# Reshaping an antibody against UPF0102 protein EPN94_02180

The antibody Fv studied here covers a helix face and a neighbouring strand and loop on UPF0102 protein EPN94_02180 from Nitrospirota. Leucine, phenylalanine, proline and isoleucine form a nonpolar patch there, bordered by polar and charged side chains.

Target: MRRMKLIGSKGEDLAAEFLKKKGYKIISRNYKTPIGEVDIIAEDKDTIVFVEVKTRSNNSFGYPFEAVGSRKQHKLKNLALFYMKQRKKDLAVRFDVLSIHISEDKKEIEHIMDAFEV

Starting antibody: VH: QVQLVQSGAEVKKPGASVKVSCKASGYNFDINLVNWVRQAPGQGLEWMGWILPFLGITNYAQKVQGRVTMTADTSTSTAYMDLRSLRSDDTAVYYCARNNFPDSGGYEQLIDVWGQGTTVTVSS VL: DIVMTQTPLSLSVTPGQPASISCKSSQSLLDTNGDSDLYWYLQKPGQPPQLLIYEASKRHSGVPDRFSGSGSGTDFTLKISRVEAEDVGIYYCMQVFKEPYTFGQGTKVEIK

Modelled complex:
Amino acid sequence: MRRMKLIGSKGEDLAAEFLKKKGYKIISRNYKTPIGEVDIIAEDKDTIVFVEVKTRSNNSFGYPFEAVGSRKQHKLKNLALFYMKQRKKDLAVRFDVLSIHISEDKKEIEHIMDAFEV
Amino acid sequence: QVQLVQSGAEVKKPGASVKVSCKASGYNFDINLVNWVRQAPGQGLEWMGWILPFLGITNYAQKVQGRVTMTADTSTSTAYMDLRSLRSDDTAVYYCARNNFPDSGGYEQLIDVWGQGTTVTVSS
Amino acid sequence: DIVMTQTPLSLSVTPGQPASISCKSSQSLLDTNGDSDLYWYLQKPGQPPQLLIYEASKRHSGVPDRFSGSGSGTDFTLKISRVEAEDVGIYYCMQVFKEPYTFGQGTKVEIK
């Protein structure tokens, strides 16, 4: 638990830096409400992007994208609706996944844009 | 001024149902959770669940799941708690209470304003 | 479920003297932002609960500064630096870290 939490925090920092380098504005990290949570909220031009970060630290091959389960997808959609209502704006939204593999001398990031349909 | 005004006291027999109302004013009802909390005579507080009015999303405490339905009417800013199959140990004062979420996008939950309470007596 | 344990369950205090109430949770209430999701309420006789302290140590608007909260993780304390007659009632801690939200048993504060 503690080791996985520490790896998750490190992966989230890498995700934020990756998105900044891509030209995204980071709006919020660890956005949590009673109806759901998301690792990063960012802005890509006029689109609000809800980003789920998945971090792996091992020698596992090629599963950067474990499908975001249907329960999590539903929570993220509701979270996006809550976010838009709170801000009183009808905003374009997108759901992305960043899969991050961390090893001793290697950091690999896969960005899956528009990872699931609303 | 933020207010939650609840419906009046109820006396029920075992096996009946009760529906308590909670009318909100003075804040954005649609986006703030309404919690329901009860207190049996001489006892502590017990959380029953919450509802997010504009989406109708609910979360119920396991102990009352299956017997409770929480609803909200955004056109009248009123939340409802319907408890079915009443038992004598459901005798309590039932409170509604809002979660207030700051507009700054913070994670703070402020369960700050409570209704006056509705006494429900279940007697055999 | 997270169990919240308050001590003492009853406290009799001379007016003007300090009071201290302990609340312990069965698991850590520390969230990812470093805040503890622990609240303190006062329920005066015949009234609904009123919020005193949120996030373990932050005073709610309008609450006198004689009330202070401290602690983190699992061990929390509410202190009243000088108890007044209007402070009589039952004090509850509440966690909102994990559903179901749970309360301590309550601490009844009386004036001698």

All structures and changes in binding described here are predictions, not measurements. Antibody residues are labelled heavy or light and numbered sequentially along each chain, rather than by an antibody scheme.

## 1. Light N33T

Light N33, in CDR-L1, grazes target N30. With threonine there, predicted affinity is essentially unchanged, and the starting antibody remains the current lead. The new residue makes no lasting contact, suggesting that the original one matters little.

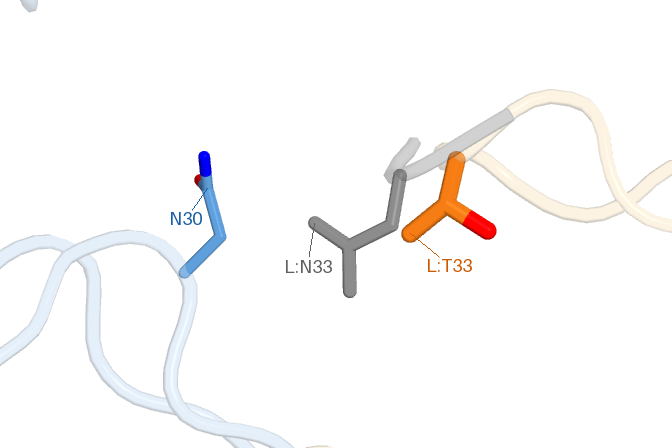
Light N33T beside target N30, with the old side chain gray, the new one orange and target residues blue. In every panel, a dashed line is a polar contact in that particular model; the text counts only contacts that most of the models share.

## 2. Heavy L33I + heavy P102E + light T32D

Heavy L33 rests on target P34, heavy P102 hydrogen-bonds through its backbone to target Q86, and light T32 brushes target N30. The variant scores below the current lead. Its binding mode is uncertain, and no single change can be blamed.

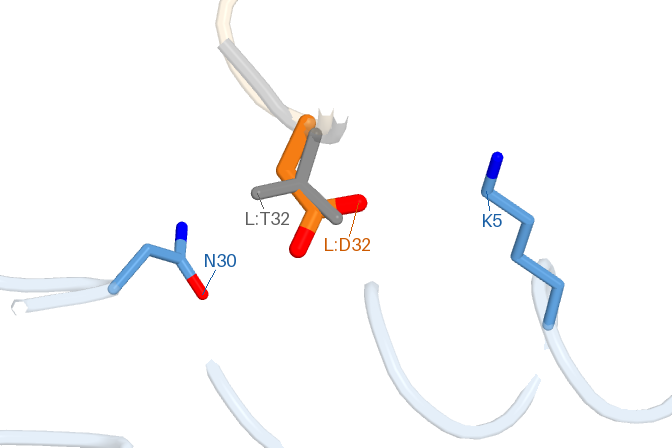
Light T32D near target K5 and N30, with the variant laid onto the earlier pose.

## 3. Heavy I31L + heavy L55F + light N33T

Along the target helix, heavy I31 meets K85 and Q86, and heavy L55 meets N78 and L81. Light N33 grazes target N30. Predicted affinity decreases. Phenylalanine might crowd the helix, but with three changes and no reliable pose, that is conjecture.

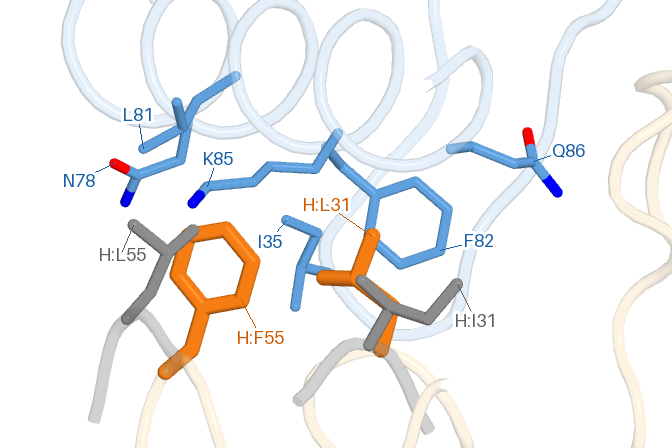
Heavy L55F and I31L with target I35, N78, L81, F82, K85 and Q86.

## 4. Heavy F54D + heavy Q109Y

Heavy F54, in CDR-H2, lies across target L81, F82 and K85, while heavy Q109 contacts target P34. This pair scores below the current lead and cannot be placed with confidence. Burying a carboxylate against nonpolar residues could be costly, though the tyrosine may also contribute.

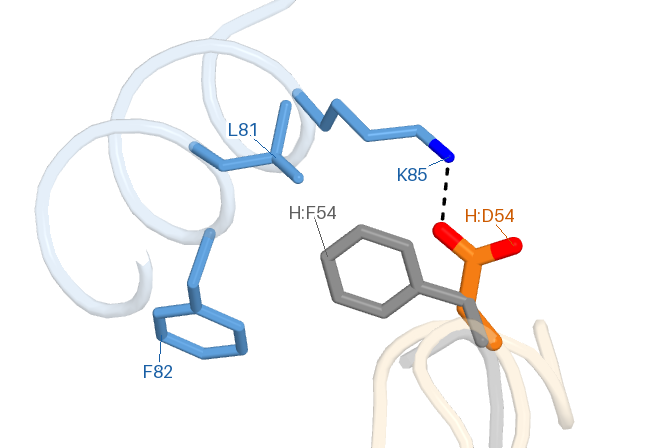
Heavy F54D with target L81, F82 and K85.

## 5. Heavy D30I + heavy F54L + light Y101E

Heavy D30 forms a salt bridge with target K85, heavy F54 covers the same helix, and light Y101 skims target P34. The combination lowers predicted affinity. No dependable pose emerges, so the lost charge pair and aromatic surface are only possible causes.

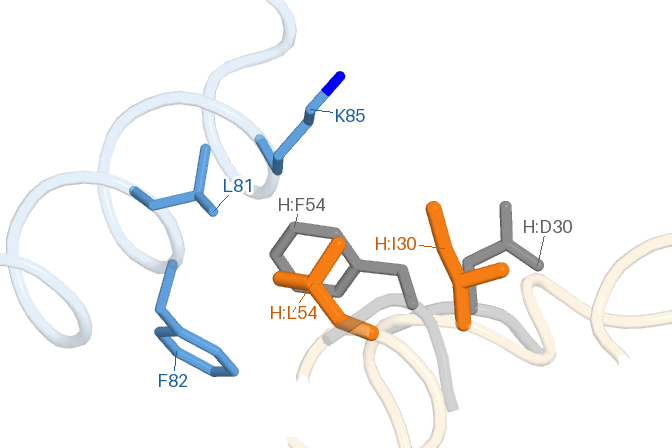
Heavy F54L and D30I with target L81, F82 and K85.

## 6. Heavy F54Y

This change adds a hydroxyl to the ring lying on target L81, F82 and K85. Predicted affinity increases, and the variant becomes the current lead.

Tyrosine keeps target L81 and K85 but loses F82, and the heavy D30 salt bridge disappears. These contacts do not explain the gain, though a ring with a polar tip may suit the edge of a nonpolar patch.

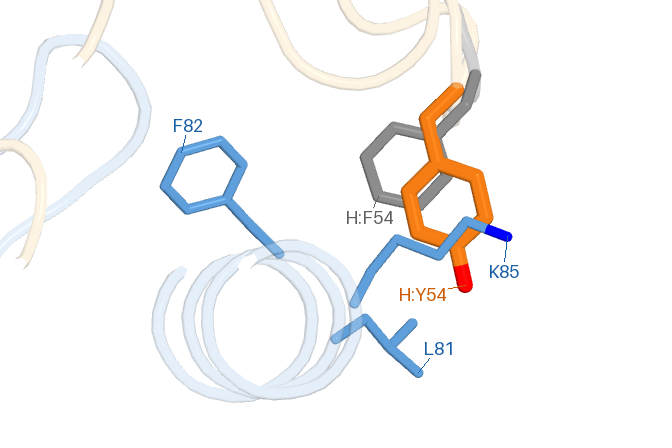
Heavy F54Y with target L81, F82 and K85.

## 7. Light T32L

Light T32 makes only glancing contact with target N30. Leucine here scores below the current lead and leaves the pose uncertain. A larger, nonpolar side chain may fit poorly at this polar margin.

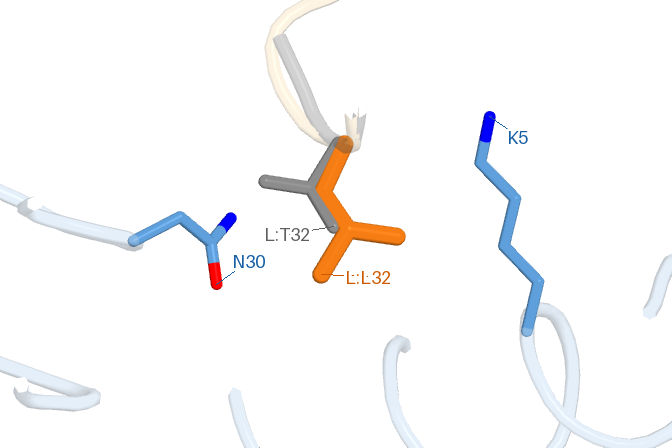
Light T32L near target K5 and N30.

## 8. Heavy Y54F + heavy I57L + light L30V

Heavy Y54 contacts target L81 and K85, heavy I57 meets target N78, and light L30 has no stable partner on the target. Predicted affinity decreases sharply. There is no trustworthy pose, but undoing the favorable tyrosine change probably accounts for part of the loss.

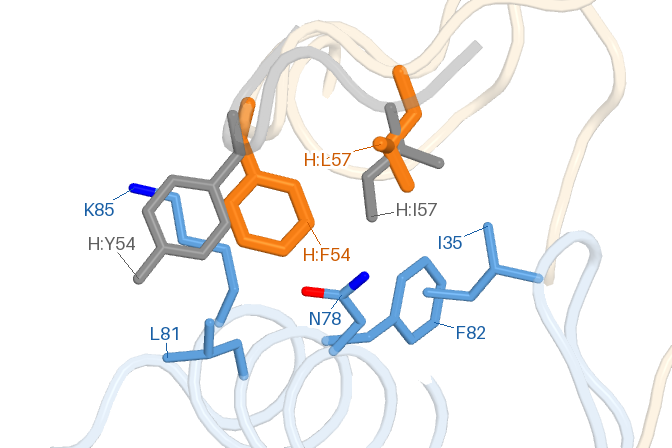
Heavy Y54F and I57L with target I35, N78, L81, F82 and K85.

## 9. Heavy I31L + heavy D103N + light K98Q

Heavy I31, in CDR-H1, sits against target K85 and Q86. Heavy D103 just reaches target R87, and light K98 makes no regular contact. The variant scores above the current lead, and all three changes carry forward.

Heavy L31 adds target F82 to its contacts, while the other two positions stay peripheral. Leucine's different branching may help it reach the nonpolar patch, although its effect is not isolated.

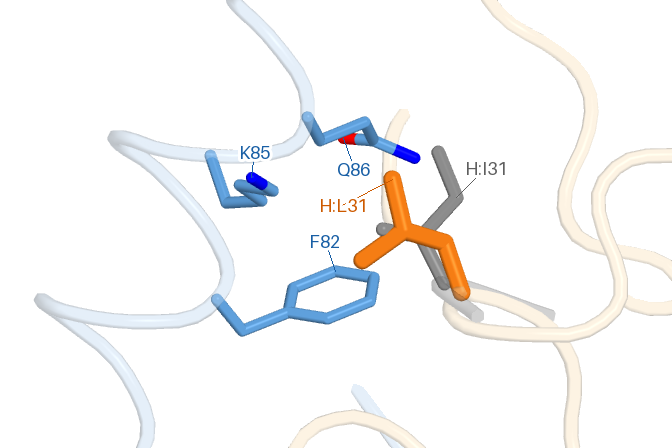
Heavy I31L with target F82, K85 and Q86.

## 10. Heavy N99L + heavy E108T

In CDR-H3, heavy N99 brushes target P34, and heavy E108 has no persistent target contact. Predicted affinity rises, making this the current lead.

Heavy L99 still only brushes the proline, heavy T108 stays unengaged, and heavy Y107 loses its packing against target K32. A less polar setting for the proline might help, but the contacts offer no clear explanation.

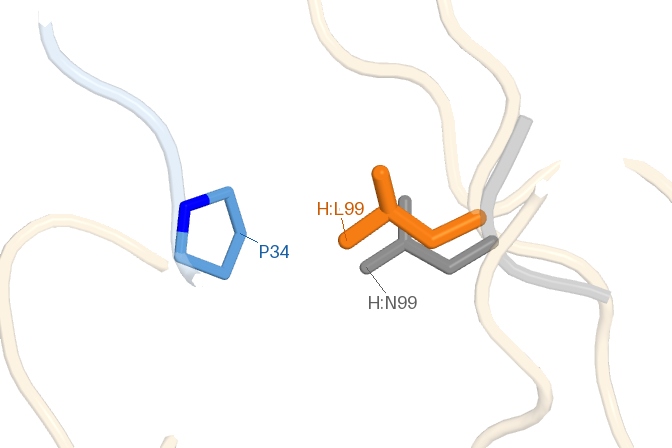
Heavy N99L beside target P34.

## 11. Heavy D30E + heavy Y54G + light L30V

Heavy Y54 lies against target L81 and K85, whereas neither heavy D30 nor light L30 now holds a target contact. The result scores far below the current lead.

Heavy E30 forms a salt bridge with target K85, which heavy G54 scarcely reaches. Heavy L55 trades target N78 for F82, and heavy S104 loses a backbone hydrogen bond to target R87. The new charge pair apparently cannot offset the losses.

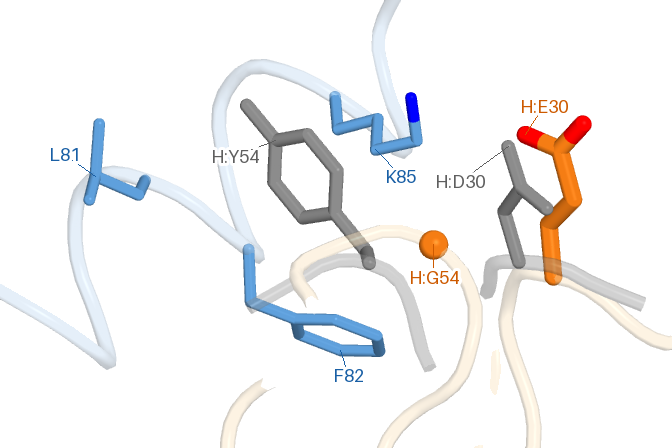
Heavy Y54G and D30E with target L81, F82 and K85.

## 12. Heavy Y54G

Here the only change removes the ring covering target L81 and K85. Predicted affinity falls steeply. Glycine keeps only a faint contact with target K85, and heavy L55 loses target N78. The tyrosine probably both covers the helix and supports its neighbour, while glycine may also loosen the loop.

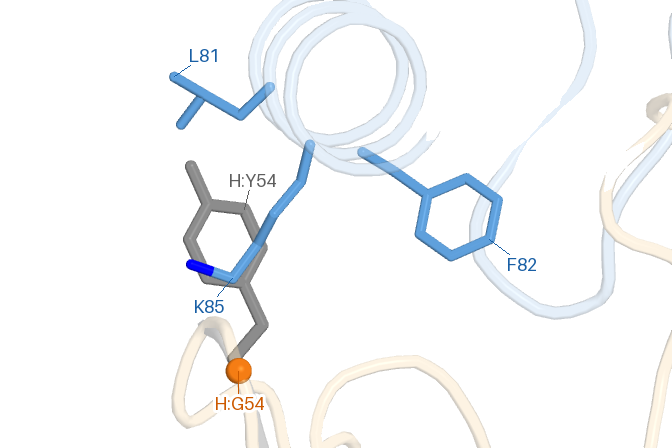
Heavy Y54G with target L81, F82 and K85.

## 13. Heavy I57L + light T32S

Heavy I57 rests against target N78, and light T32 grazes target N30. The variant scores about level with the current lead and is not kept. Both contacts persist, consistent with changes that preserve each side chain's chemistry.

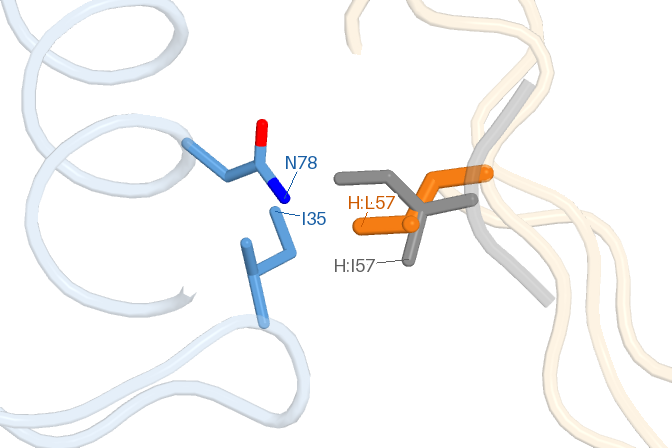
Heavy I57L with target I35 and N78.

## 14. Heavy P102Q + heavy L110Y + light N33T

None of these residues, two in CDR-H3 and one in CDR-L1, steadily contacts the target in the current lead. Together the changes increase predicted affinity, and all are kept.

The new side chains make no lasting contacts either, but the pose shifts. Heavy D30 regains its packing and salt bridge with target K85, and heavy L99 settles onto target P34. Heavy W50 and Q109 leave that proline, and heavy S104 loses its bond to target R87. The benefit may be indirect, arising from loop shape.

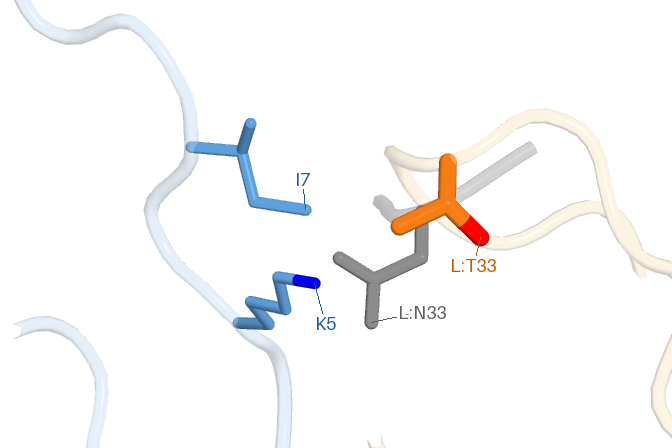
Light N33T near target K5 and I7, with the old binder laid onto the new pose.

## 15. Light L30V

Light L30, in CDR-L1, has no consistent contact with the target. Shortening it leaves predicted affinity about the same, so the current lead stands. Valine is equally unengaged, which likely explains the tolerance.

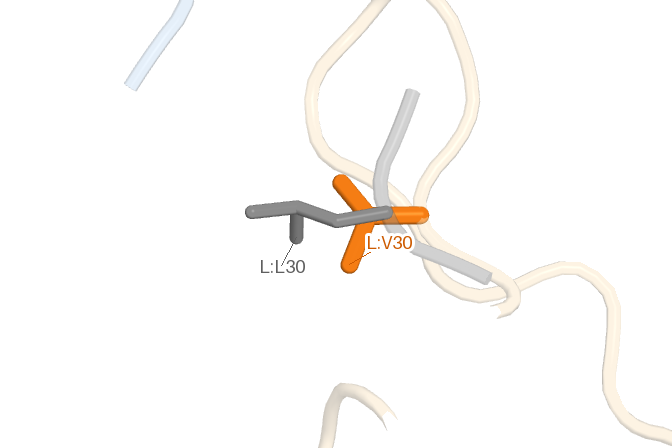
Light L30V, with no target residue close enough to draw.

## 16. Heavy I57L

Heavy I57, in CDR-H2, lies against target N78. Leucine scores on a par with the current lead and is not adopted. It contacts target I35 instead, perhaps exchanging one interaction for another of similar value.

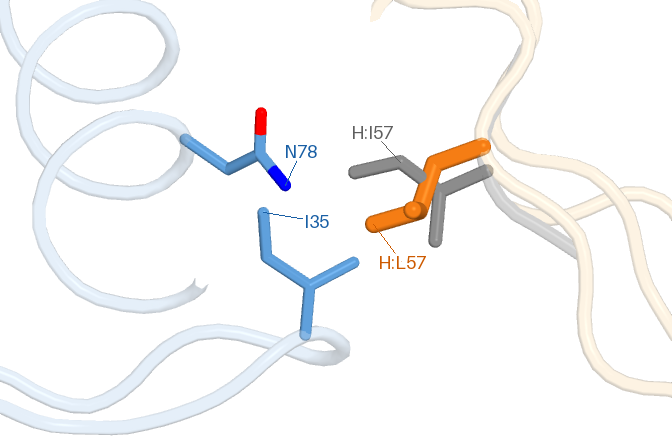
Heavy I57L near target I35 and N78.

## What this target wants from a binder

Variant 14 is the best design overall, with a confidently modelled interface and predicted affinity far above the start. It carries heavy I31L + F54Y + N99L + P102Q + D103N + E108T + L110Y and light N33T + K98Q.

Best design: VH: QVQLVQSGAEVKKPGASVKVSCKASGYNFDLNLVNWVRQAPGQGLEWMGWILPYLGITNYAQKVQGRVTMTADTSTSTAYMDLRSLRSDDTAVYYCARLNFQNSGGYTQYIDVWGQGTTVTVSS VL: DIVMTQTPLSLSVTPGQPASISCKSSQSLLDTTGDSDLYWYLQKPGQPPQLLIYEASKRHSGVPDRFSGSGSGTDFTLKISRVEAEDVGIYYCMQVFQEPYTFGQGTKVEIK

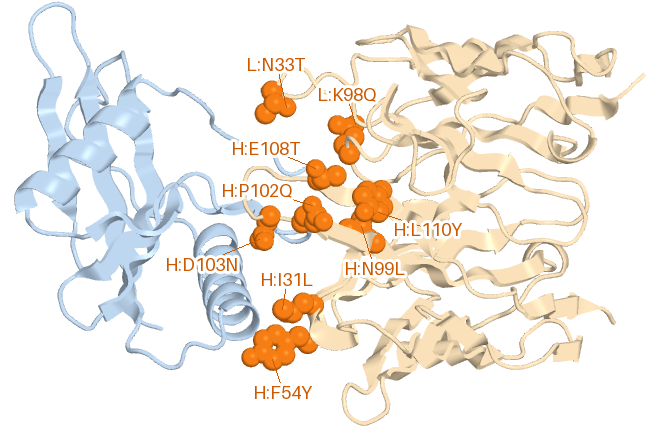
The final complex, with the target pale blue, the binder pale orange and side chains that differ from the start as orange spheres.

The predictions favor a largely nonpolar heavy-chain surface. Heavy L31, Y54, L55 and I57 cover the target helix at N78, L81, F82, K85 and Q86. Heavy L33, W50 and L99 cover target P34 and I35, while heavy L52 and F101 bridge that loop and target F82. The clearest preference is at heavy 54, where tyrosine scores above phenylalanine and far above glycine.

Around this core, the favored design supplies polar partners, though their individual worth is untested. Heavy D30 pairs with target K85, and heavy N103 hydrogen-bonds to target Q86 and the K32 backbone. Heavy Y107 lies along target K32 and T33. Light F97 and Q98 engage target R2 through a backbone hydrogen bond and packing, respectively.

The predictions argue against removing the ring at heavy 54, even with a salt bridge gained nearby, and against leucine at light 32. Acidic replacements at heavy 54, heavy 102, light 32 and light 101 appear only in lower-scoring combinations, which is weaker evidence. Conservative changes at heavy 57 and light 30 are tolerated but bring no predicted gain.